# Minibinder design against a Sutterella phage tail tube protein

The target is a phage tail tube protein from Sutterella, or possibly one domain of it.

Target sequence: MDKLAGTCYVKVDGEMLLLQGSLALPLGTASRETIIANGKPVGYSETEVAPYISGTFVVNADFPLETLVNGTAMTVTAECANGLNYTLSDAYLAGDPPEWSPQDNSTVTLRFEGKKGAFA

Starting minibinder: PRIKIRVRKPGSGQEVDVDVDLSDPSLSKEEKLSRLEGGIRVLRTAVRSMKAEIRRNADTASEQERRADRQFLLQLMLALLRLAWYHRRVRNQ

Here is the predicted structure of the unmutated complex.
């Protein structure tokens, strides 16, 4: 019997980020591209995908601003009630510069990338 | 790039204006980092000051004042994160 999806918690160096909406985690550490020769697949190339955690987070008075501003080697964890735990080591803010919508000025979308990612 | 940030509190004369110009190709990495750090300090001070003001006024502020204060604080926080993102990118060049 499938467990219902539980609440996920994201922490940066032990400080809570309040997740709103979806959380994106990598399925694996590689991507593959098919190599085409003469219109036929003849193999594939494989590229390492940087470990990441991406999500949309509530920006409130307790938002861990100083940790995020100062962090160049953060530990970011995603811990979910269904038993999923993912830890990103030596992480930094990546992706596009942080932005928010004027209509949704209580959230921000953040992407963390790091040297190692591990499910526990 | 040239990062211009102007954050104004709604219905108020309060504003924070930060202009970090990194576009001159003659700037060294260290000069770019120094300029970003200057903007970061301004915004960090503004964030801390606004947090302190919100605490001081917690029992007396109207709903409209609370909304304006929260909006101003949130915009300052996001501006600070934006400069921190650029600082990281420059450091890794």
């Amino acid at each position: 019997m499938d467990k219902l999806a539980g609440t996920c918690y994201v922490k940066v160096d032990g400080e809570m980020l309040l997740l709103q909406g979806s959380l994106a985690l990598p399925l694996g550490t590689a991507s593959r591209e098919t190599i085409i020769a003469n219109g036929k697949p003849v193999g594939y190339s494989e590229t390492e995908v940087a470990p990441y955690i991406s999500g949309t987070f509530v920006v409130n008075a307790d938002f861990p601003l100083e940790t995020l501003v100062n962090g160049t080697a953060m530990t970011v964890t995603a811990e979910c009630a269904n038993g999923l735990n993912y830890t990103l080591s030596d992480a930094y803010l990546a992706g596009d510069p942080p932005e928010w919508s004027p209509q949704d000025n209580s959230t921000v979308t953040l992407r963390f990338e790091g040297k190692k990612g591990a499910f526990a | 790039p040239r990062i211009k940030i102007r954050v104004r509190k709604p219905g108020s004369g309060q504003e924070v204006d930060v202009d970090v110009d990194l576009s001159d190709p003659s700037l060294s990495k260290e000069e770019k980092l120094s300029r970003l750090e200057g903007g970061i300090r301004v915004l960090r001070t503004a964030v801390r000051s606004m947090k302190a003001e919100i605490r001081r006024n917690a029992d007396t502020a109207s709903e409209q004042e609370r909304r304006a204060d929260r909006q101003f604080l949130l915009q300052l926080m996001l501006a600070l994160l934006r400069l921190a993102w650029y600082h990281r990118r420059v450091r890794n060049q």

All structures and binding effects here are computed predictions, and none has been measured.

## R to E at position 44

The starting design is the first baseline. Its R44, on helix 1, forms a salt bridge with target E66 and a hydrogen bond with target N70. Swapping it for E gives a variant predicted to bind more weakly. The model cannot place this variant reliably, so its contacts are unknown, but repulsion from E66 is a likely cause. R44 stays.

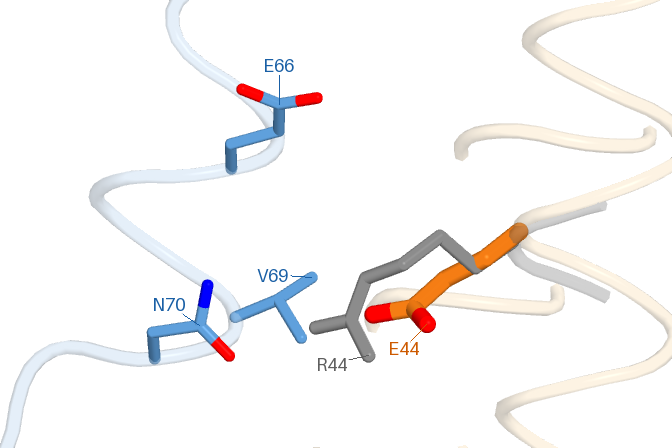
R to E at position 44 near target E66, V69 and N70, with the old side chain gray, the new one orange and target residues blue. In every panel, a dashed line is a polar contact in that particular model; the discussion ignores those that don't recur across predictions.

## L to K at position 78

Binder L78, on helix 2, rests against target W100 and V108. With K in its place, predicted affinity stays about level. K78 lies along target V59 and W100 and hydrogen-bonds to the backbone of T107. Its long carbon chain may stand in for part of the leucine while its amine finds a polar partner. The baseline keeps L78.

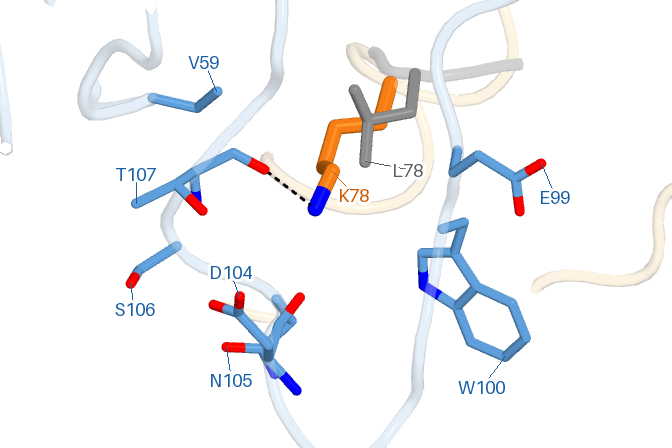
L to K at position 78, with target V59, W100, T107 and nearby residues.

## Q to N at position 71 and L to M at position 81

On binder helix 2, Q71 touches target N105, while L81 sits among target F63, L65, L68 and P98. Together the swaps impair predicted binding. The shorter N71 has no lasting partner, and M81 keeps F63, L65 and L68 but loses P98. Either loss could be responsible, and neither swap is kept.

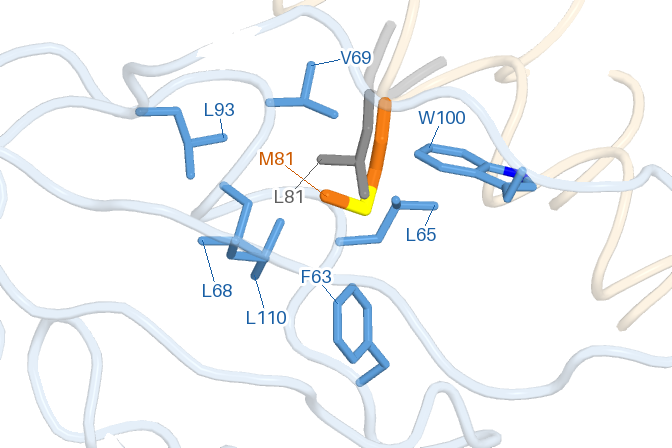
L to M at position 81, with target F63, L65, L68 and their neighbors.

## L to A at position 74

Binder L74, on helix 2, leans on target V59. With A here, the variant is expected to outperform the baseline, and it takes over that role.

A74 still touches V59, and binder L78 now reaches it too. Elsewhere, the binder loses the hydrogen bond from R44 to target N70, the salt bridge from R48 to target E66, and the contact of R88 with target Y92. The contacts do not fully explain the gain, though a smaller side chain may let the helix settle better against V59.

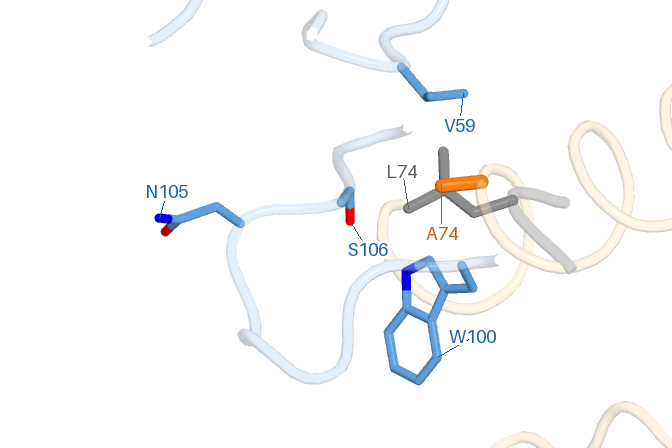
L to A at position 74, with target V59, W100, N105 and S106.

## R to E at position 44, with A74 in place

In this baseline, binder R44 still forms its salt bridge with target E66. The swap to E lowers predicted affinity, and E44 makes no sustained contact with the target. Since the hydrogen bond to N70 is already gone, the charge pairing with E66 is the likely reason that R44 matters. It stays.

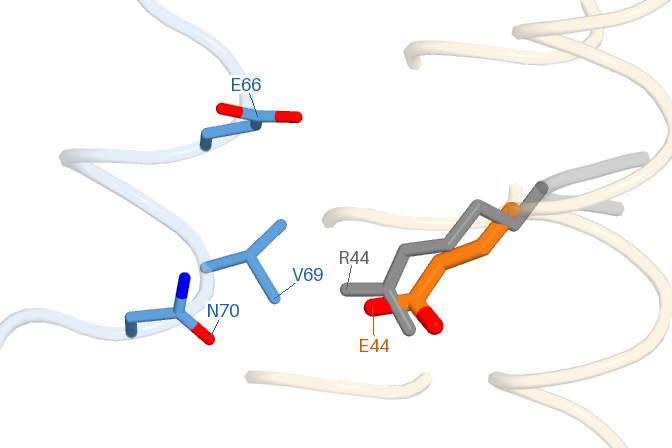
R to E at position 44, with target E66, V69 and N70.

## L to M at position 80

Binder L80, on helix 2, lies against L65 and V69 of the target's helix. The M variant is predicted to be a stronger binder and becomes the baseline. M80 has the same partners, while binder R88 regains target Y92 and gives up a hydrogen bond to the backbone of target G71. Flexible, unbranched methionine may follow this hydrophobic surface more closely, although the contacts alone cannot show that.

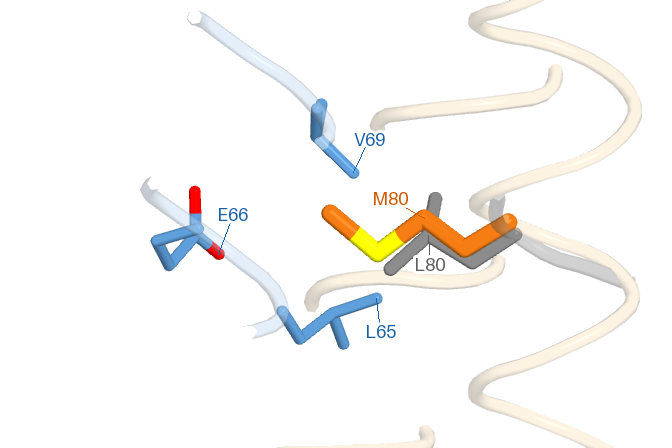
L to M at position 80, with target L65, E66 and V69.

## V to L at position 47 and L to Y at position 78

Binder V47, on helix 1, touches target L65, and binder L78 contacts target V59, W100 and V108. Computed affinity decreases after this step, so both swaps are dropped.

L47 only grazes L65. Y78 spreads across target E99, W100, N105, T107 and V108 and hydrogen-bonds to the T107 backbone, but leaves V59. Binder A74 also loses V59, and Y86 loses target P97, while binder I40 and R91 pick up target V69 and T72. The larger side chains may shift the binder on its site, but their effects cannot be separated.

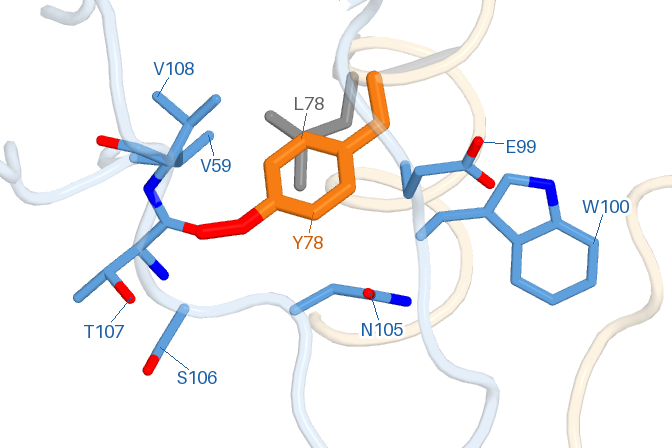
L to Y at position 78, with target V59, E99, W100, T107 and nearby residues.

## R to D at position 44

Binder R44 lies against target E66 and pairs with its charge. The swap to D greatly impairs predicted binding and is not kept. D44 finds no stable partner on the target. As with glutamate, an attraction is probably replaced by repulsion between two acids, and aspartate's poor fit to helices may add to the cost.

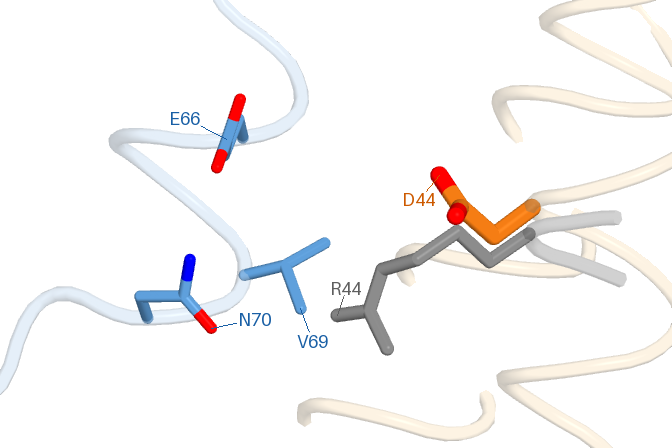
R to D at position 44, with target E66, V69 and N70.

## W to P at position 85 and R to Y at position 88

On binder helix 2, W85 covers the target loop from G95 to P98 and hydrogen-bonds to the G95 backbone. Binder R88 rests on target Y92. Against this pair of swaps, the baseline is expected to be by far the better binder, and it stays.

P85 merely brushes target L93 and G95, while Y88 touches target T72 and Y92. Binder A74, L81 and A84 lose target V59, P98 and V69, respectively, though binder R82 gains W100. Proline is the likelier culprit, since it removes a broad ring and tends to break helices, but neither swap is tested alone.

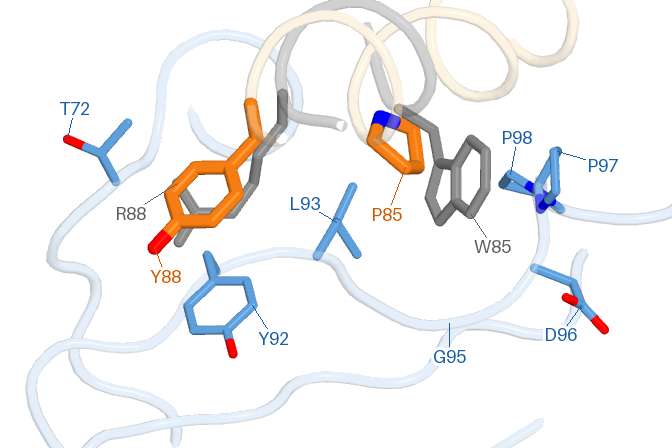
W to P at position 85 and R to Y at position 88, with target T72, Y92, L93 and G95 through P98.

## M to N at position 77

Binder M77, on helix 2, reaches a hydrophobic patch formed by target V59, F63 and L65. The swap to N sharply lowers predicted affinity and is discarded. No dependable bound structure emerges. Presumably a short, polar amide cannot fill the space and is costly to bury among nonpolar groups.

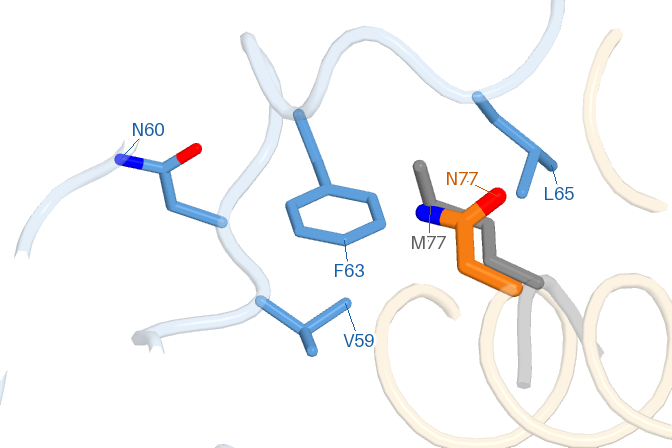
M to N at position 77, with target V59, N60, F63 and L65.

## M to Y at position 77

This step starts again from binder M77 and its contacts with target V59, F63 and L65. The Y variant is predicted to be a much weaker binder, so M77 stays. Y77 touches the very same residues, which leaves the drop unexplained by contacts. Taken with the asparagine result, it suggests that the patch suits a flexible, nonpolar chain of about methionine's size.

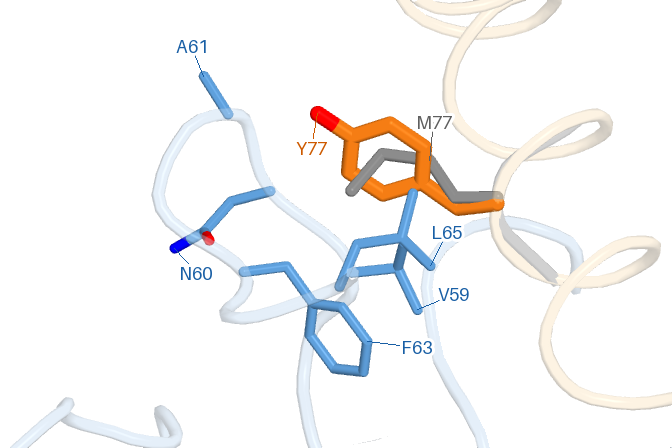
M to Y at position 77, with target V59, N60, A61, F63 and L65.

## Q to H at position 75

Binder Q75, on helix 2, has only a glancing contact with target W100. With H here, modelled affinity is roughly maintained. H75 rests against W100 and hydrogen-bonds to it, while binder R44 lies less closely against target E66. The changes may cancel, or this position may simply contribute little. The baseline keeps Q75.

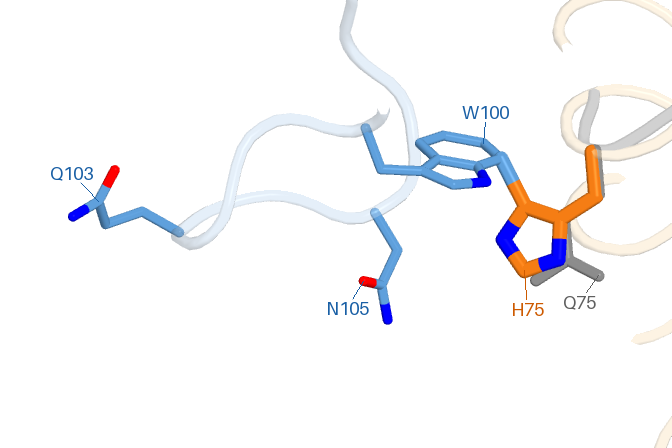
Q to H at position 75, with target W100, Q103 and N105.

## L to E at position 78

Binder L78 sits among target V59, W100 and V108. The swap to E impairs predicted binding and is not carried forward. E78 touches target P98, E99 and W100 but loses both valines, and binder R82 gains target P97. Since lysine is tolerated here, charge as such is probably not the problem. The likelier costs are an acid beside target E99 and the lost hydrophobic contact.

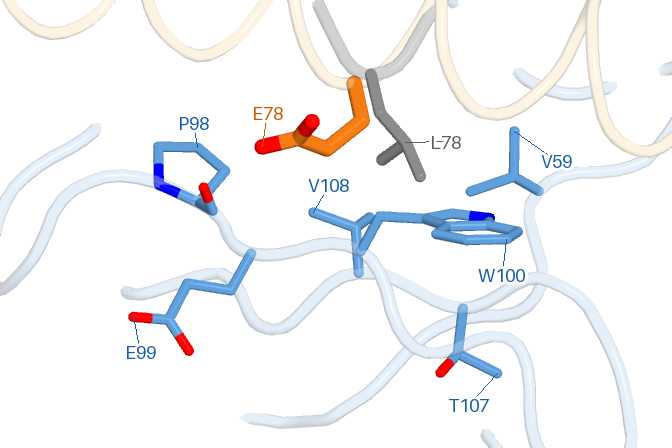
L to E at position 78, with target V59, P98, E99, W100, T107 and V108.

## L to V at position 78 and R to K at position 82

Binder L78 contacts target V59, W100 and V108. One helical turn along, binder R82 only skims target P97, P98 and W100. With both swaps, the variant is expected to outperform the baseline by a wide margin, and it becomes the new baseline.

V78 keeps the leucine's partners and adds target P98 and E99. K82 lies against P97 and forms a salt bridge with E99. Binder Q71 gains target W100, while binder W85 loses its hydrogen bond to the G95 backbone. A compact hydrophobic residue and a well-placed positive charge may together seat the helix closer to this loop, but neither swap can take the credit alone.

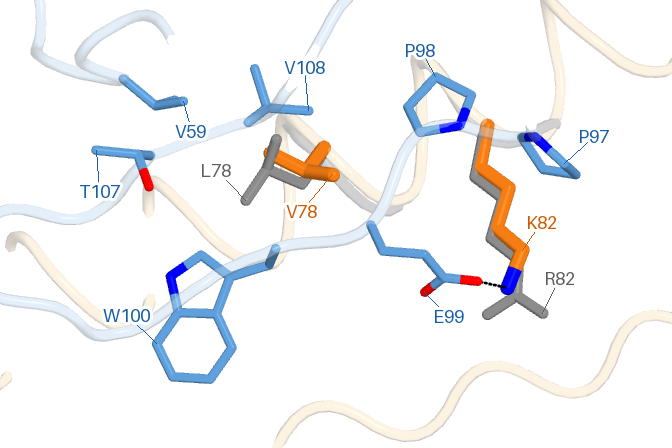
L to V at position 78 and R to K at position 82, with target V59, P97 through W100, T107 and V108.

## R to L at position 48

Binder R48, on helix 1, now makes only marginal contact with target E66. The swap to L keeps predicted affinity near baseline. L48 has no persistent contact with the target, and there seems to be little to lose while binder R44 supplies the salt bridge to E66. The baseline retains R48.

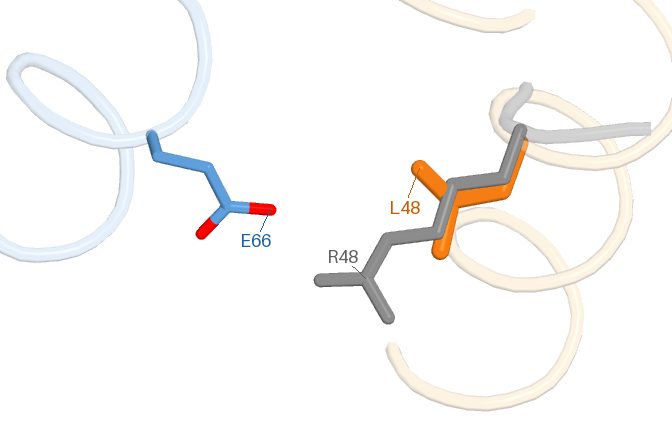
R to L at position 48, with target E66.

## L to F at position 81 and R to K at position 89

Binder L81 nestles among target F63, L68, V69, L93 and P98, while R89, further along helix 2, has no regular partner. The double variant is predicted to bind far more weakly and is set aside.

F81 reaches target L65, V108 and L110 but leaves L68 and P98. K89 touches target P97 and forms a salt bridge with D96. Binder I5 and V7 gain target W100, and K51 hydrogen-bonds to the backbone of target A61, while binder V47, Q71 and A74 lose target L65, W100 and V59. Such scattered changes suggest that the binder is displaced, possibly by the larger ring, though the swaps are not separated.

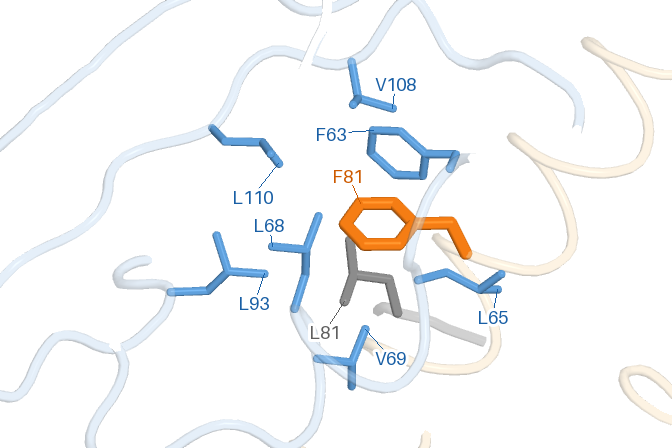
L to F at position 81, with target F63, L65, L68, V69, L93, V108 and L110.

## Q to E at position 75

In this baseline, binder Q75 rests against target W100. Following the swap to E, computed affinity is about the same. E75 keeps the contact with W100. As histidine is also tolerated, the exact polar group seems to matter little here. Q75 stays.

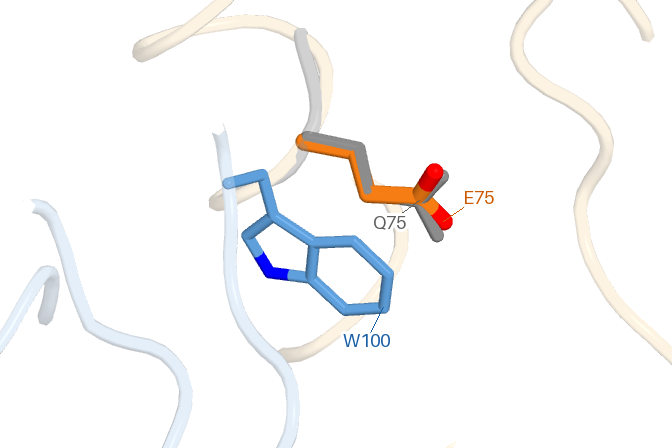
Q to E at position 75, with target W100.

## V to Q at position 78 and L to W at position 81

Binder V78 contacts target V59, P98, E99, W100 and V108, and binder L81 contacts target F63, L68, V69, L93 and P98. This pair of swaps greatly impairs predicted binding and is dropped.

Q78 hydrogen-bonds to the backbone of target W100 and touches P102, but leaves both target valines. W81 hydrogen-bonds to the backbone of target P98 and reaches L65, W100 and L110, losing L68 and L93. Binder A74 and Q75 move to target P102, Q71 leaves W100, and R70 forms a salt bridge with target D104. The new polar bonds apparently cannot make up for a disturbed hydrophobic fit, to which either swap may contribute.

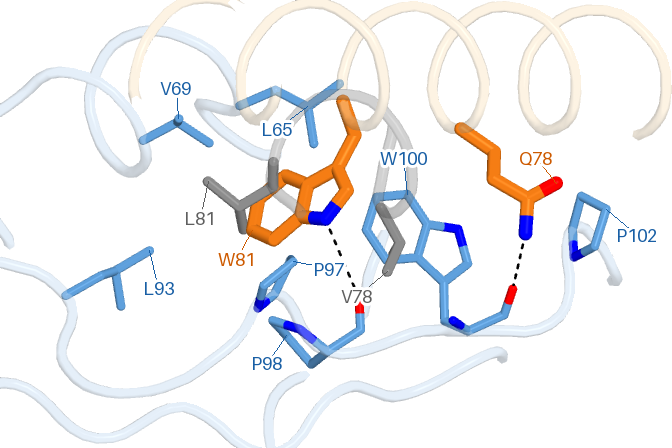
L to W at position 81 and V to Q at position 78, with target L65, V69, L93, P97, P98, W100 and P102.

## The final design

The best design carries L to A at position 74, L to V at position 78, L to M at position 80 and R to K at position 82. It is predicted to bind far better than the starting design, and its interface is modelled with confidence.

Final sequence: PRIKIRVRKPGSGQEVDVDVDLSDPSLSKEEKLSRLEGGIRVLRTAVRSMKAEIRRNADTASEQERRADRQFLAQLMVAMLKLAWYHRRVRNQ

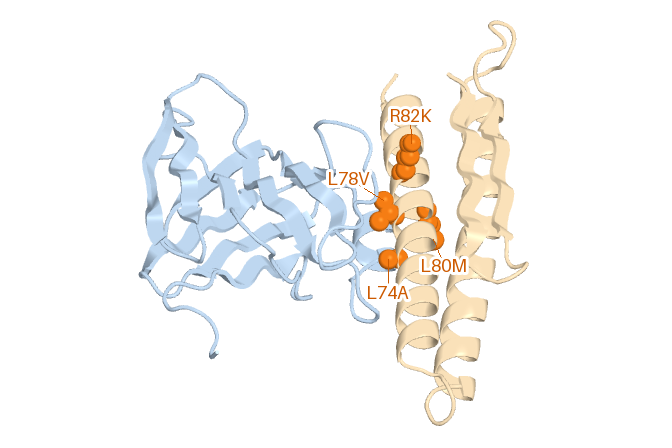
The final complex, with the target pale blue, the binder pale orange and the side chains that differ from the start as orange spheres.

## What this target wants from a binder

The predictions favor a closely fitted hydrophobic face on binder helix 2. They favor small A74 beside target V59, flexible M77 on V59, F63 and L65, and M80 on L65 and V69. Binder L81 sits in the hollow lined by target F63, L68, V69, L93 and P98, and every step that replaces it fares worse, though always alongside another swap.

At the target's loop, they favor compact V78 near P98 and W100, combined with K82 paired to E99. Binder W85 covers D96 through P98 and, in the final model, hydrogen-bonds to the backbone of target A94. On helix 1, they favor positively charged R44 facing target E66. Binder positions 48 and 75 appear tolerant of the swaps tried.

The predictions argue against acids at binder positions 44 and 78, and against a short polar or bulky aromatic residue at 77. On evidence from paired swaps only, they also discourage large rings at 78 and 81 and proline at 85. Extra hydrogen bonds and salt bridges appear to be worth little if the hydrophobic fit suffers.